Mutational analysis of a minibinder against hydrogenase 3 maturation protease

A phenylalanine on a surface helix marked the binding site on the hydrogenase 3 maturation protease from Methanocorpusculaceae. A histidine and an aspartate lay beside its ring, and a neighboring helix offered both charged and nonpolar side chains. A 75-residue minibinder was mutated against this surface. All structures and outcomes described here were predicted by a model, and none was measured in an experiment.

Target sequence: MSIVLLGIGNPLHADDGAGPKLAYMLAGTPGVTAFNCGTAPENFTGLVRKLEHDLLIIADAADMGLAPGSIRVIPPEKIRDTSIGTHTLPLYHLVDFLAEPSRKIVVIGIQPASLDWTENLSEQVESVLNELKVMIAENTLLKIPVL

Starting binder sequence: HLTPEERKALLEEIEKVLEELGKKYDPNIKDVAKTHLLGKLPSFKSPKELREYATENYKEMYEDKKEYRDKKINQ

Computed backbone of the complex, before any changes:
Amino acid sequence: MSIVLLGIGNPLHADDGAGPKLAYMLAGTPGVTAFNCGTAPENFTGLVRKLEHDLLIIADAADMGLAPGSIRVIPPEKIRDTSIGTHTLPLYHLVDFLAEPSRKIVVIGIQPASLDWTENLSEQVESVLNELKVMIAENTLLKIPVL
Amino acid sequence: HLTPEERKALLEEIEKVLEELGKKYDPNIKDVAKTHLLGKLPSFKSPKELREYATENYKEMYEDKKEYRDKKINQ
Repeated sequence: MSIVLLGIGNPLHADDGAGPKLAYMLAGTPGVTAFNCGTAPENFTGLVRKLEHDLLIIADAADMGLAPGSIRVIPPEKIRDTSIGTHTLPLYHLVDFLAEPSRKIVVIGIQPASLDWTENLSEQVESVLNELKVMIAENTLLKIPVL
Repeated sequence: HLTPEERKALLEEIEKVLEELGKKYDPNIKDVAKTHLLGKLPSFKSPKELREYATENYKEMYEDKKEYRDKKINQ
């Protein structure tokens, strides 16, 4: 019913901007409060604790060993295993810091095609973000395969 | 329901108080705090009420950010 989304990543490095772009695309979506966290989700944790929500979604680019543009729900036991260097520690730390018995957290990984120094998303990632926006707006996240 | 004059006064106070709080605390929280205040704008009866809320809220967000950075996950 009510969703908070944290879009994480660096929009200056192609598909690492997938999370922030998704947050932007969700602006004005009924029942969804989306934040472009950039690379500093810690600026948002206090606000997350103050906002009422049924579901917290954390969206980030992740190296899952899949075809570019693939999306997966990353189960808690695999968050550390899907990391690529500097992204591992912040995501695991963030999830653990926000974990509570009453808070449902879903981590959605987006497989990048490119991490070049550009603000442009790859066609594969841009396409899947359009699909993901619809799934979030329609509450059909069960369509997303689990990693 | 805010009149245009009331809305203008609240928006001006938001700019003033967040500039002060950013200098006193972590300036990187300013944008998040602003978004939150704008979402609650009709709930404030005066710029003074807004300032009091914004100050306490900013401090709480700042303290939560410090805890995040200080906490050891792997202990």

In the starting design, binder helix 2 lay against N43, F44 and L47 of the target. Helix 3 ran past target K50, R49 and E42 to reach H93 and the phenylalanine, F97. Each mutant was made from the best design so far, called the baseline, and compared with it.

The first mutant changed M to N at position 61 and Y to N at position 68, both in helix 3. M61 had only grazed target N43 and L47, whereas Y68 had rested against E42, H93, L94 and F97 and made a backbone hydrogen bond to H93. The pair was predicted to be strongly deleterious. The model could not place the binder reliably. Loss of the large ring was a plausible cause, although its effect was not separated from that of the other mutation.

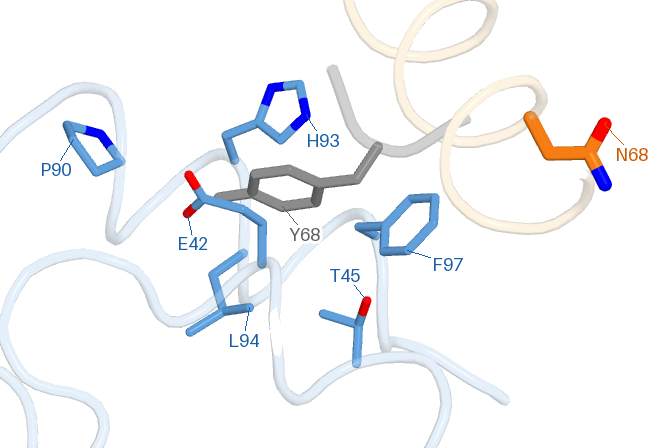
Y to N at position 68, overlaid on the earlier pose near target E42, T45, P90, H93, L94 and F97, with the old side chain gray, the new one orange and target residues blue. Dashes in these pictures mark polar contacts in a single prediction; only those that persist from model to model count as bonds in the text.

The second mutant changed K to Y at position 72, where the helix 3 lysine had made no lasting contact with the target. It was predicted to bind much more tightly and became the baseline. Y72 lay against target H93, D96 and F97, hydrogen bonding to D96 and to the backbone of F97. Binder K71 gained a salt bridge to D96, while Y68 lost its backbone hydrogen bond. Tyrosine probably suited this patch because its ring could cover the aromatic residues while its hydroxyl reached polar partners.

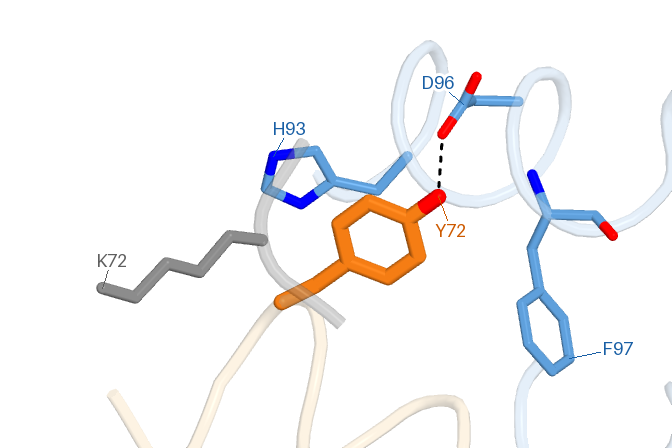
K to Y at position 72, with the old binder overlaid on the new pose beside target H93, D96 and F97.

Next, D to L at position 64 was combined with Y to H at position 72. In the middle of helix 3, D64 had touched target T45, G46 and F97, with hydrogen bonds to T45 and the G46 backbone and a salt bridge to R49. Y72 had covered target H93, D96 and F97. By the model, this mutant was far less likely to bind, and it had no dependable pose. Histidine may have been too short to do the work of tyrosine, and leucine could form no side-chain hydrogen bonds, but the share of each remained unknown.

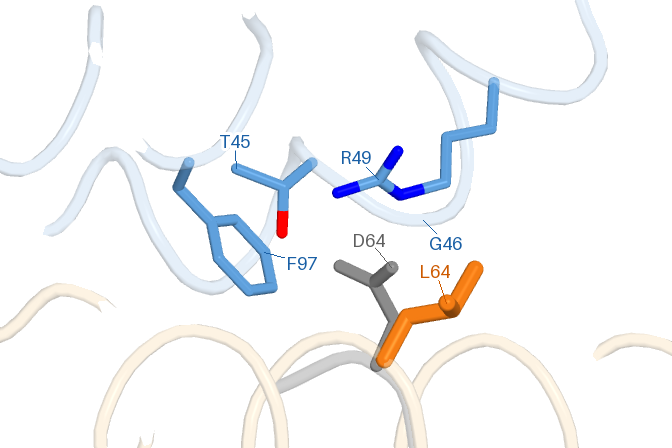
D to L at position 64, overlaid on the earlier pose with target T45, G46, R49 and F97.

The fourth mutant carried V to F at position 32 and E to D at position 60. V32, in helix 2, had nestled against target N43, F44 and L47, and E60, in helix 3, had formed a salt bridge with target K50. The predicted effect was strongly negative, with no well-defined complex. Phenylalanine may have crowded helix 2 away from the target, or the shorter aspartate may have reached K50 poorly.

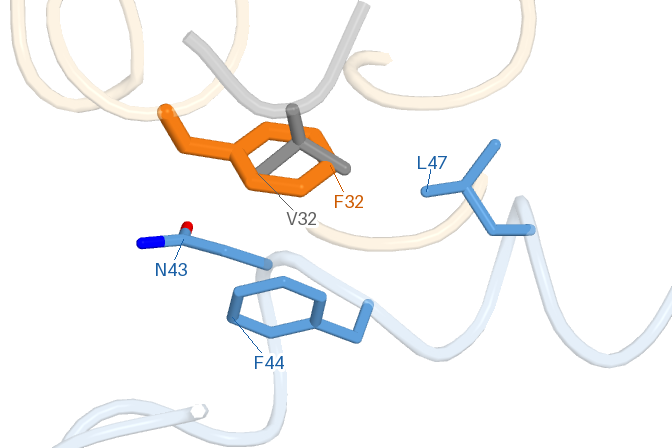
V to F at position 32, beside target N43, F44 and L47.

Mutations of Y to W at position 53 and E to N at position 60 followed. Both helix 3 residues had faced target K50, Y53 with a glancing contact and E60 with its salt bridge. This mutant was predicted to bind more weakly. W53 made no persistent contact, and N60 only brushed K50. Binder H36 and M61 gained contacts with target K50 and G46, respectively, but Y72 lost its hydrogen bond to the F97 backbone. Removing the charge opposite K50 probably contributed to the decline.

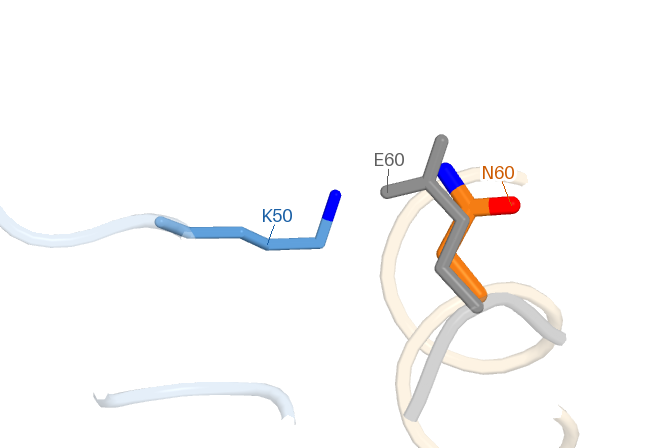
E to N at position 60, opposite target K50.

The sixth mutant changed N to E at position 57 and K to D at position 65, both in helix 3. N57 had leaned on target K50, while K65 had lain against target E42 and N43 and hydrogen bonded to N43. The combination was predicted to be severely damaging. No reliable pose was available to explain this, but a short acid at position 65 could have lost the lysine's contacts and been repelled by E42.

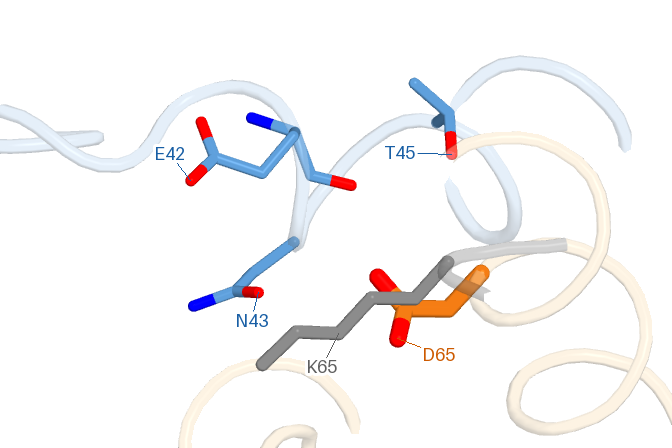
K to D at position 65, near target E42, N43 and T45.

Another mutant paired H to Y at position 36 with Y to K at position 72. Binder H36, in helix 2, had touched target L47, and Y72 had engaged H93, D96 and F97. The model rated it less likely to bind. Y36 spread over target L47, K50 and L51, but K72 reached only H93, through packing and a backbone hydrogen bond. Binder K71 exchanged its salt bridge for contact with F97, M61 met G46, and Q75 hydrogen bonded to H93. These gains apparently did not make up for the tyrosine, whose value the second mutant had isolated.

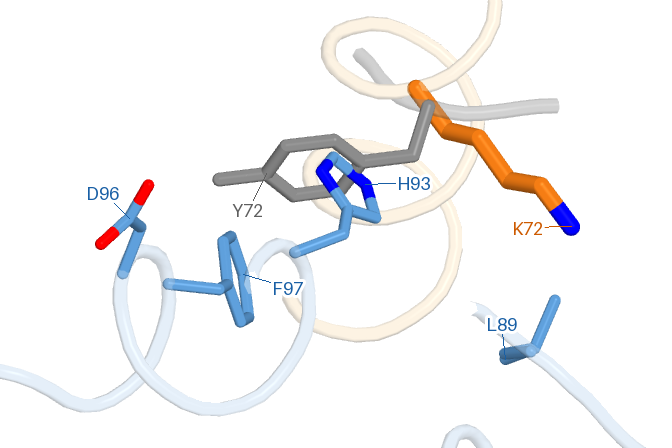
Y to K at position 72, with target L89, H93, D96 and F97.

In the eighth mutant, E to Y at position 60 accompanied D to N at position 64. E60 had paired with target K50, and D64 with R49 while sitting over T45, G46 and F97. Binding was predicted to be much weaker, and the model settled on no clear arrangement. Neutralizing both acids may have left this basic stretch of the target without enough opposing charge, though the bulk of Y60 could also have mattered.

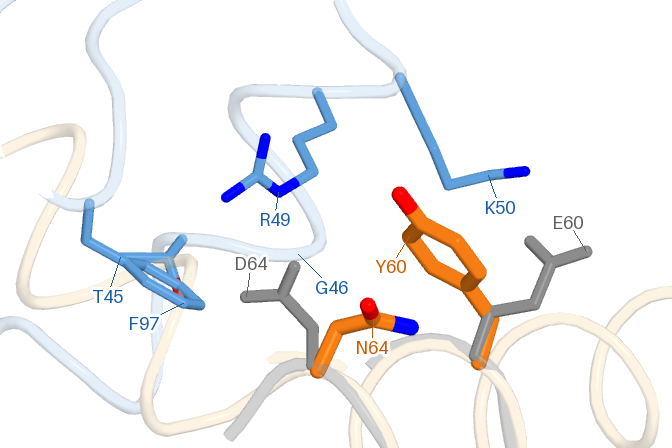
D to N at position 64 and E to Y at position 60, overlaid on the earlier pose with target T45, G46, R49, K50 and F97.

The ninth mutant joined V to Y at position 32 with D to L at position 64. V32 had contacted target N43, F44 and L47, and D64 had made its polar bonds to T45, G46 and R49. These mutations were predicted to be highly deleterious, leaving no trustworthy pose. Both mutants with an aromatic residue at position 32 had now fared badly, which suggested limited room there, although each carried a second mutation.

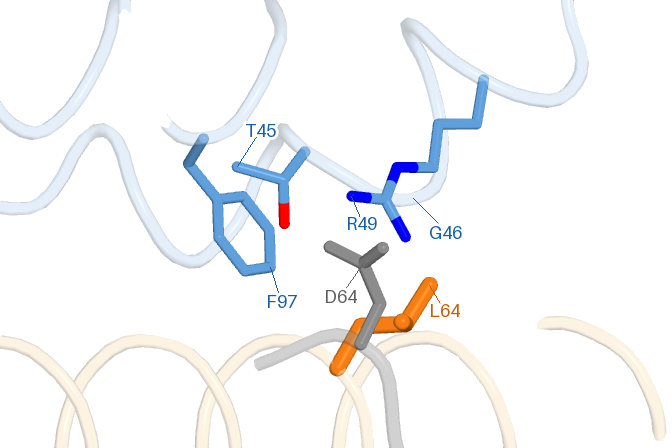
D to L at position 64, among target T45, G46, R49 and F97.

Helix 2 then received I to L at position 29 and V to A at position 32. I29 had scarcely reached target N43, while V32 had rested on N43, F44 and L47. The predicted effect was strongly positive, and both mutations entered the baseline. L29 now pressed against N43, and A32 touched only F44. Elsewhere, binder N28 made a backbone hydrogen bond to target N43, binder T35 met target F35, and binder Y53 met target K50. The smaller alanine may have let the helix seat more closely, but leucine could have shared the credit.

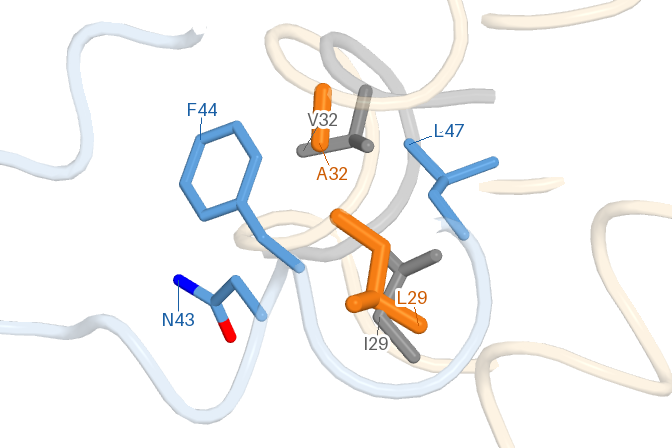
V to A at position 32 and I to L at position 29, beside target N43, F44 and L47.

The eleventh mutant changed E to W at position 67 and Y to W at position 68. These helix 3 neighbors had both touched target F97, and Y68 had also contacted E42 and H93. The pair was predicted to be deleterious. W67 nevertheless added contact with target R49, and W68 with L89 and L94. Binder N57 gained a hydrogen bond to K50, while K65 lost its packing against N43. The contacts did not clearly explain the result.

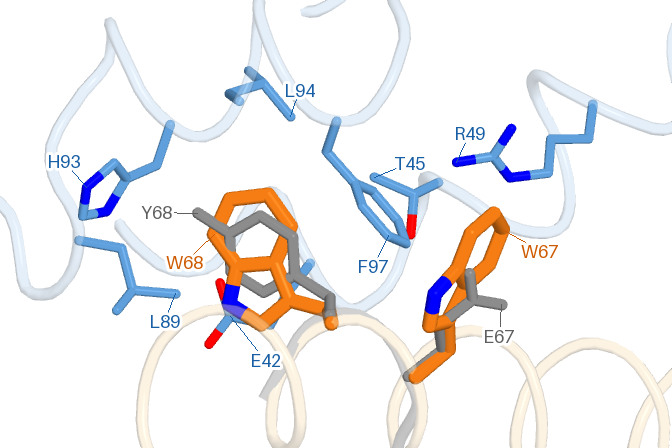
Y to W at position 68 and E to W at position 67, with target E42, T45, R49, L89, H93, L94 and F97.

E to D at position 67 was then tested with K to I at position 71. Binder E67 had lain against target F97, and K71, a turn further along, had formed the salt bridge with D96. By the model, the mutant was much less likely to bind, and its placement was uncertain. Isoleucine could not preserve the charge pair and aspartate had less reach toward F97, so either loss may have contributed.

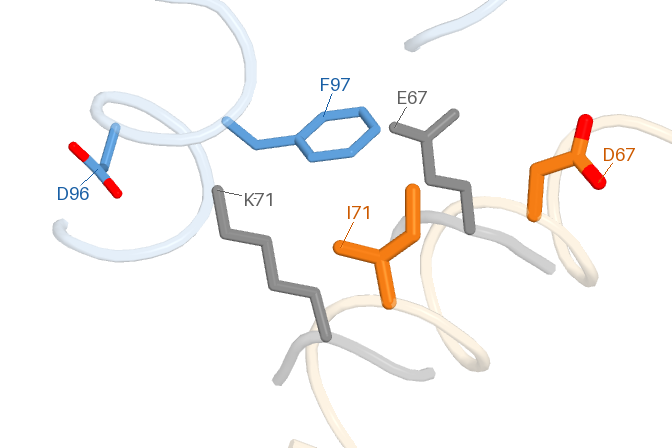
K to I at position 71 and E to D at position 67, near target D96 and F97.

The thirteenth mutant carried D to K at position 64 and Y to E at position 68. D64 had bonded to target T45, G46 and R49, and Y68 had sat among E42, H93 and F97. The predicted effect was large and negative, and no credible pose emerged. Repulsion was a reasonable explanation, since the old arrangement would have put lysine beside R49 and glutamate beside E42. The aromatic packing at position 68 was also gone.

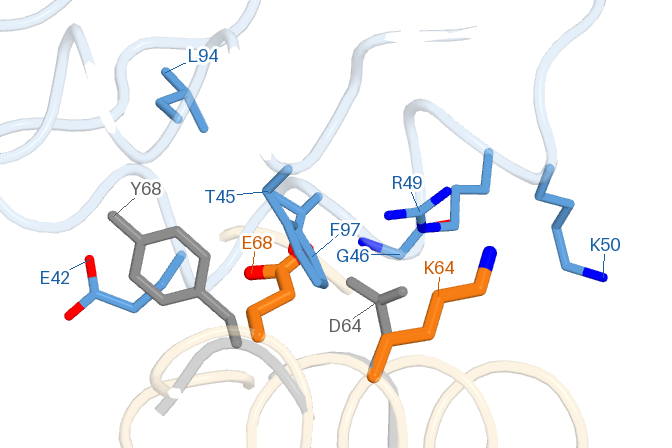
D to K at position 64 and Y to E at position 68, overlaid on the earlier pose with target E42, T45, G46, R49, K50, L94 and F97.

The next mutant combined D to L at position 64 with E to Q at position 67. Both old residues had touched target F97, and D64 had also bonded to T45, G46 and R49. The mutations were predicted to be neutral and were not carried forward. L64 fitted against T45, G46, R49 and F97, Q67 kept the F97 contact, and binder R69 gained a salt bridge to target E42. Nonpolar packing apparently could replace the aspartate's polar bonds. The earlier mutants containing L64 may therefore have suffered from their partner mutations, or from their different helix 2 sequence.

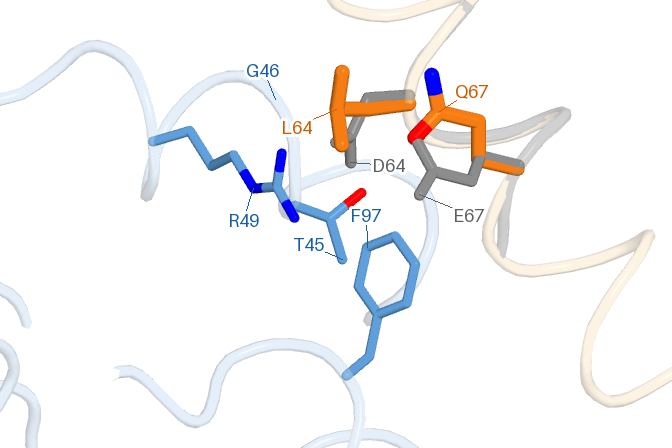
D to L at position 64 and E to Q at position 67, with target T45, G46, R49 and F97.

In the fifteenth mutant, T to I at position 55 accompanied Y to F at position 68. T55, in helix 3, had no regular partner on the target, while Y68 had touched E42, H93 and F97. The pair was predicted to be tolerated without clear gain, so the baseline stood. I55 likewise made no lasting contact, and F68 kept the ring's contacts and added target L89. This suggested that the ring mattered more than the hydroxyl at position 68.

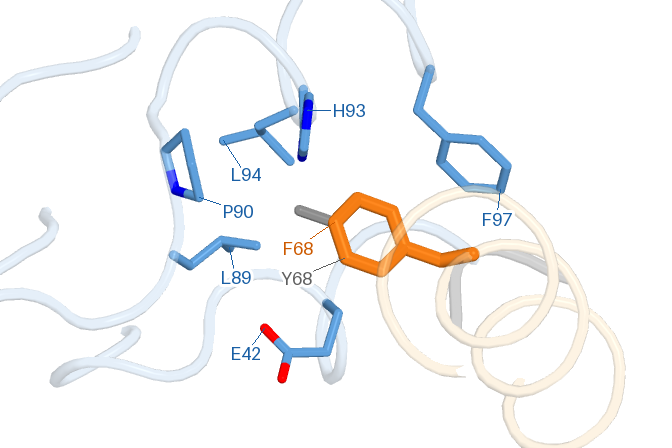
Y to F at position 68, among target E42, L89, P90, H93, L94 and F97.

The sixteenth mutant changed T to Q at position 35 and D to V at position 64. Binder T35, in helix 2, had touched target F35, and D64 had engaged T45, G46, R49 and F97. The combination was predicted to be beneficial and became the baseline. Q35 extended across target F35, N36 and F44 and hydrogen bonded to the N36 backbone. V64 covered the same residues as the aspartate without its polar bonds, while binder E67 took up a salt bridge with R49 and A32 gained contact with N43. Both the longer glutamine and the rearrangement around R49 may have helped, as neither mutation was tested alone.

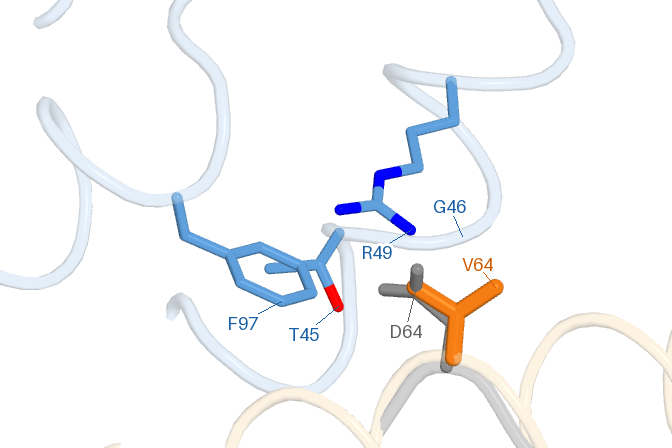
D to V at position 64, against target T45, G46, R49 and F97.

This mutant was the best design overall and, by the model, was far more likely to bind than the start. It carried L29, A32, Q35, V64 and Y72, and its interface was predicted with confidence.

Final binder sequence: HLTPEERKALLEEIEKVLEELGKKYDPNLKDAAKQHLLGKLPSFKSPKELREYATENYKEMYEVKKEYRDKYINQ

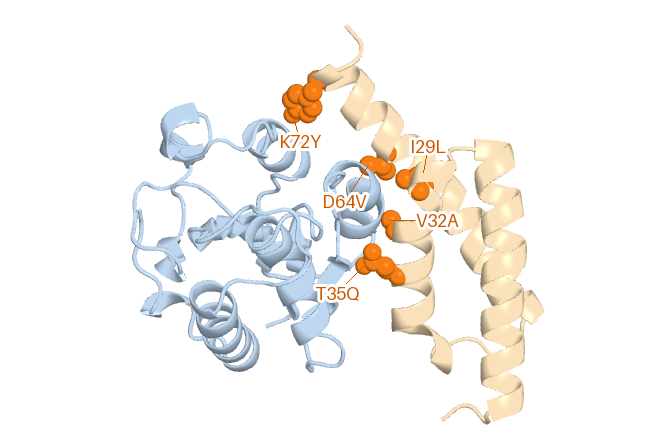
The whole final complex, with the target pale blue, the binder pale orange and side chains that differ from the start as orange spheres.

For this target, the predictions favored aromatic side chains from helix 3 around H93 and F97. Tyrosine at binder position 72 had the clearest support, and position 68 accepted tyrosine or phenylalanine. The remaining preferences, like that at position 68, were inferred from paired mutations. Complementary charges were favored, with binder E60 opposite target K50, K65 near E42 and N43, E67 by R49, and K71 by D96. Position 64 accepted aspartate, leucine or valine over target T45 and G46. On helix 2, the favored combination was leucine at position 29, a small residue at 32 and glutamine at 35, reaching the target's strand. The predictions argued against aromatic bulk at position 32, shortening or neutralizing E60, removing the rings at 68 or 72, paired tryptophans at 67 and 68, and placing like charges beside target E42 or R49.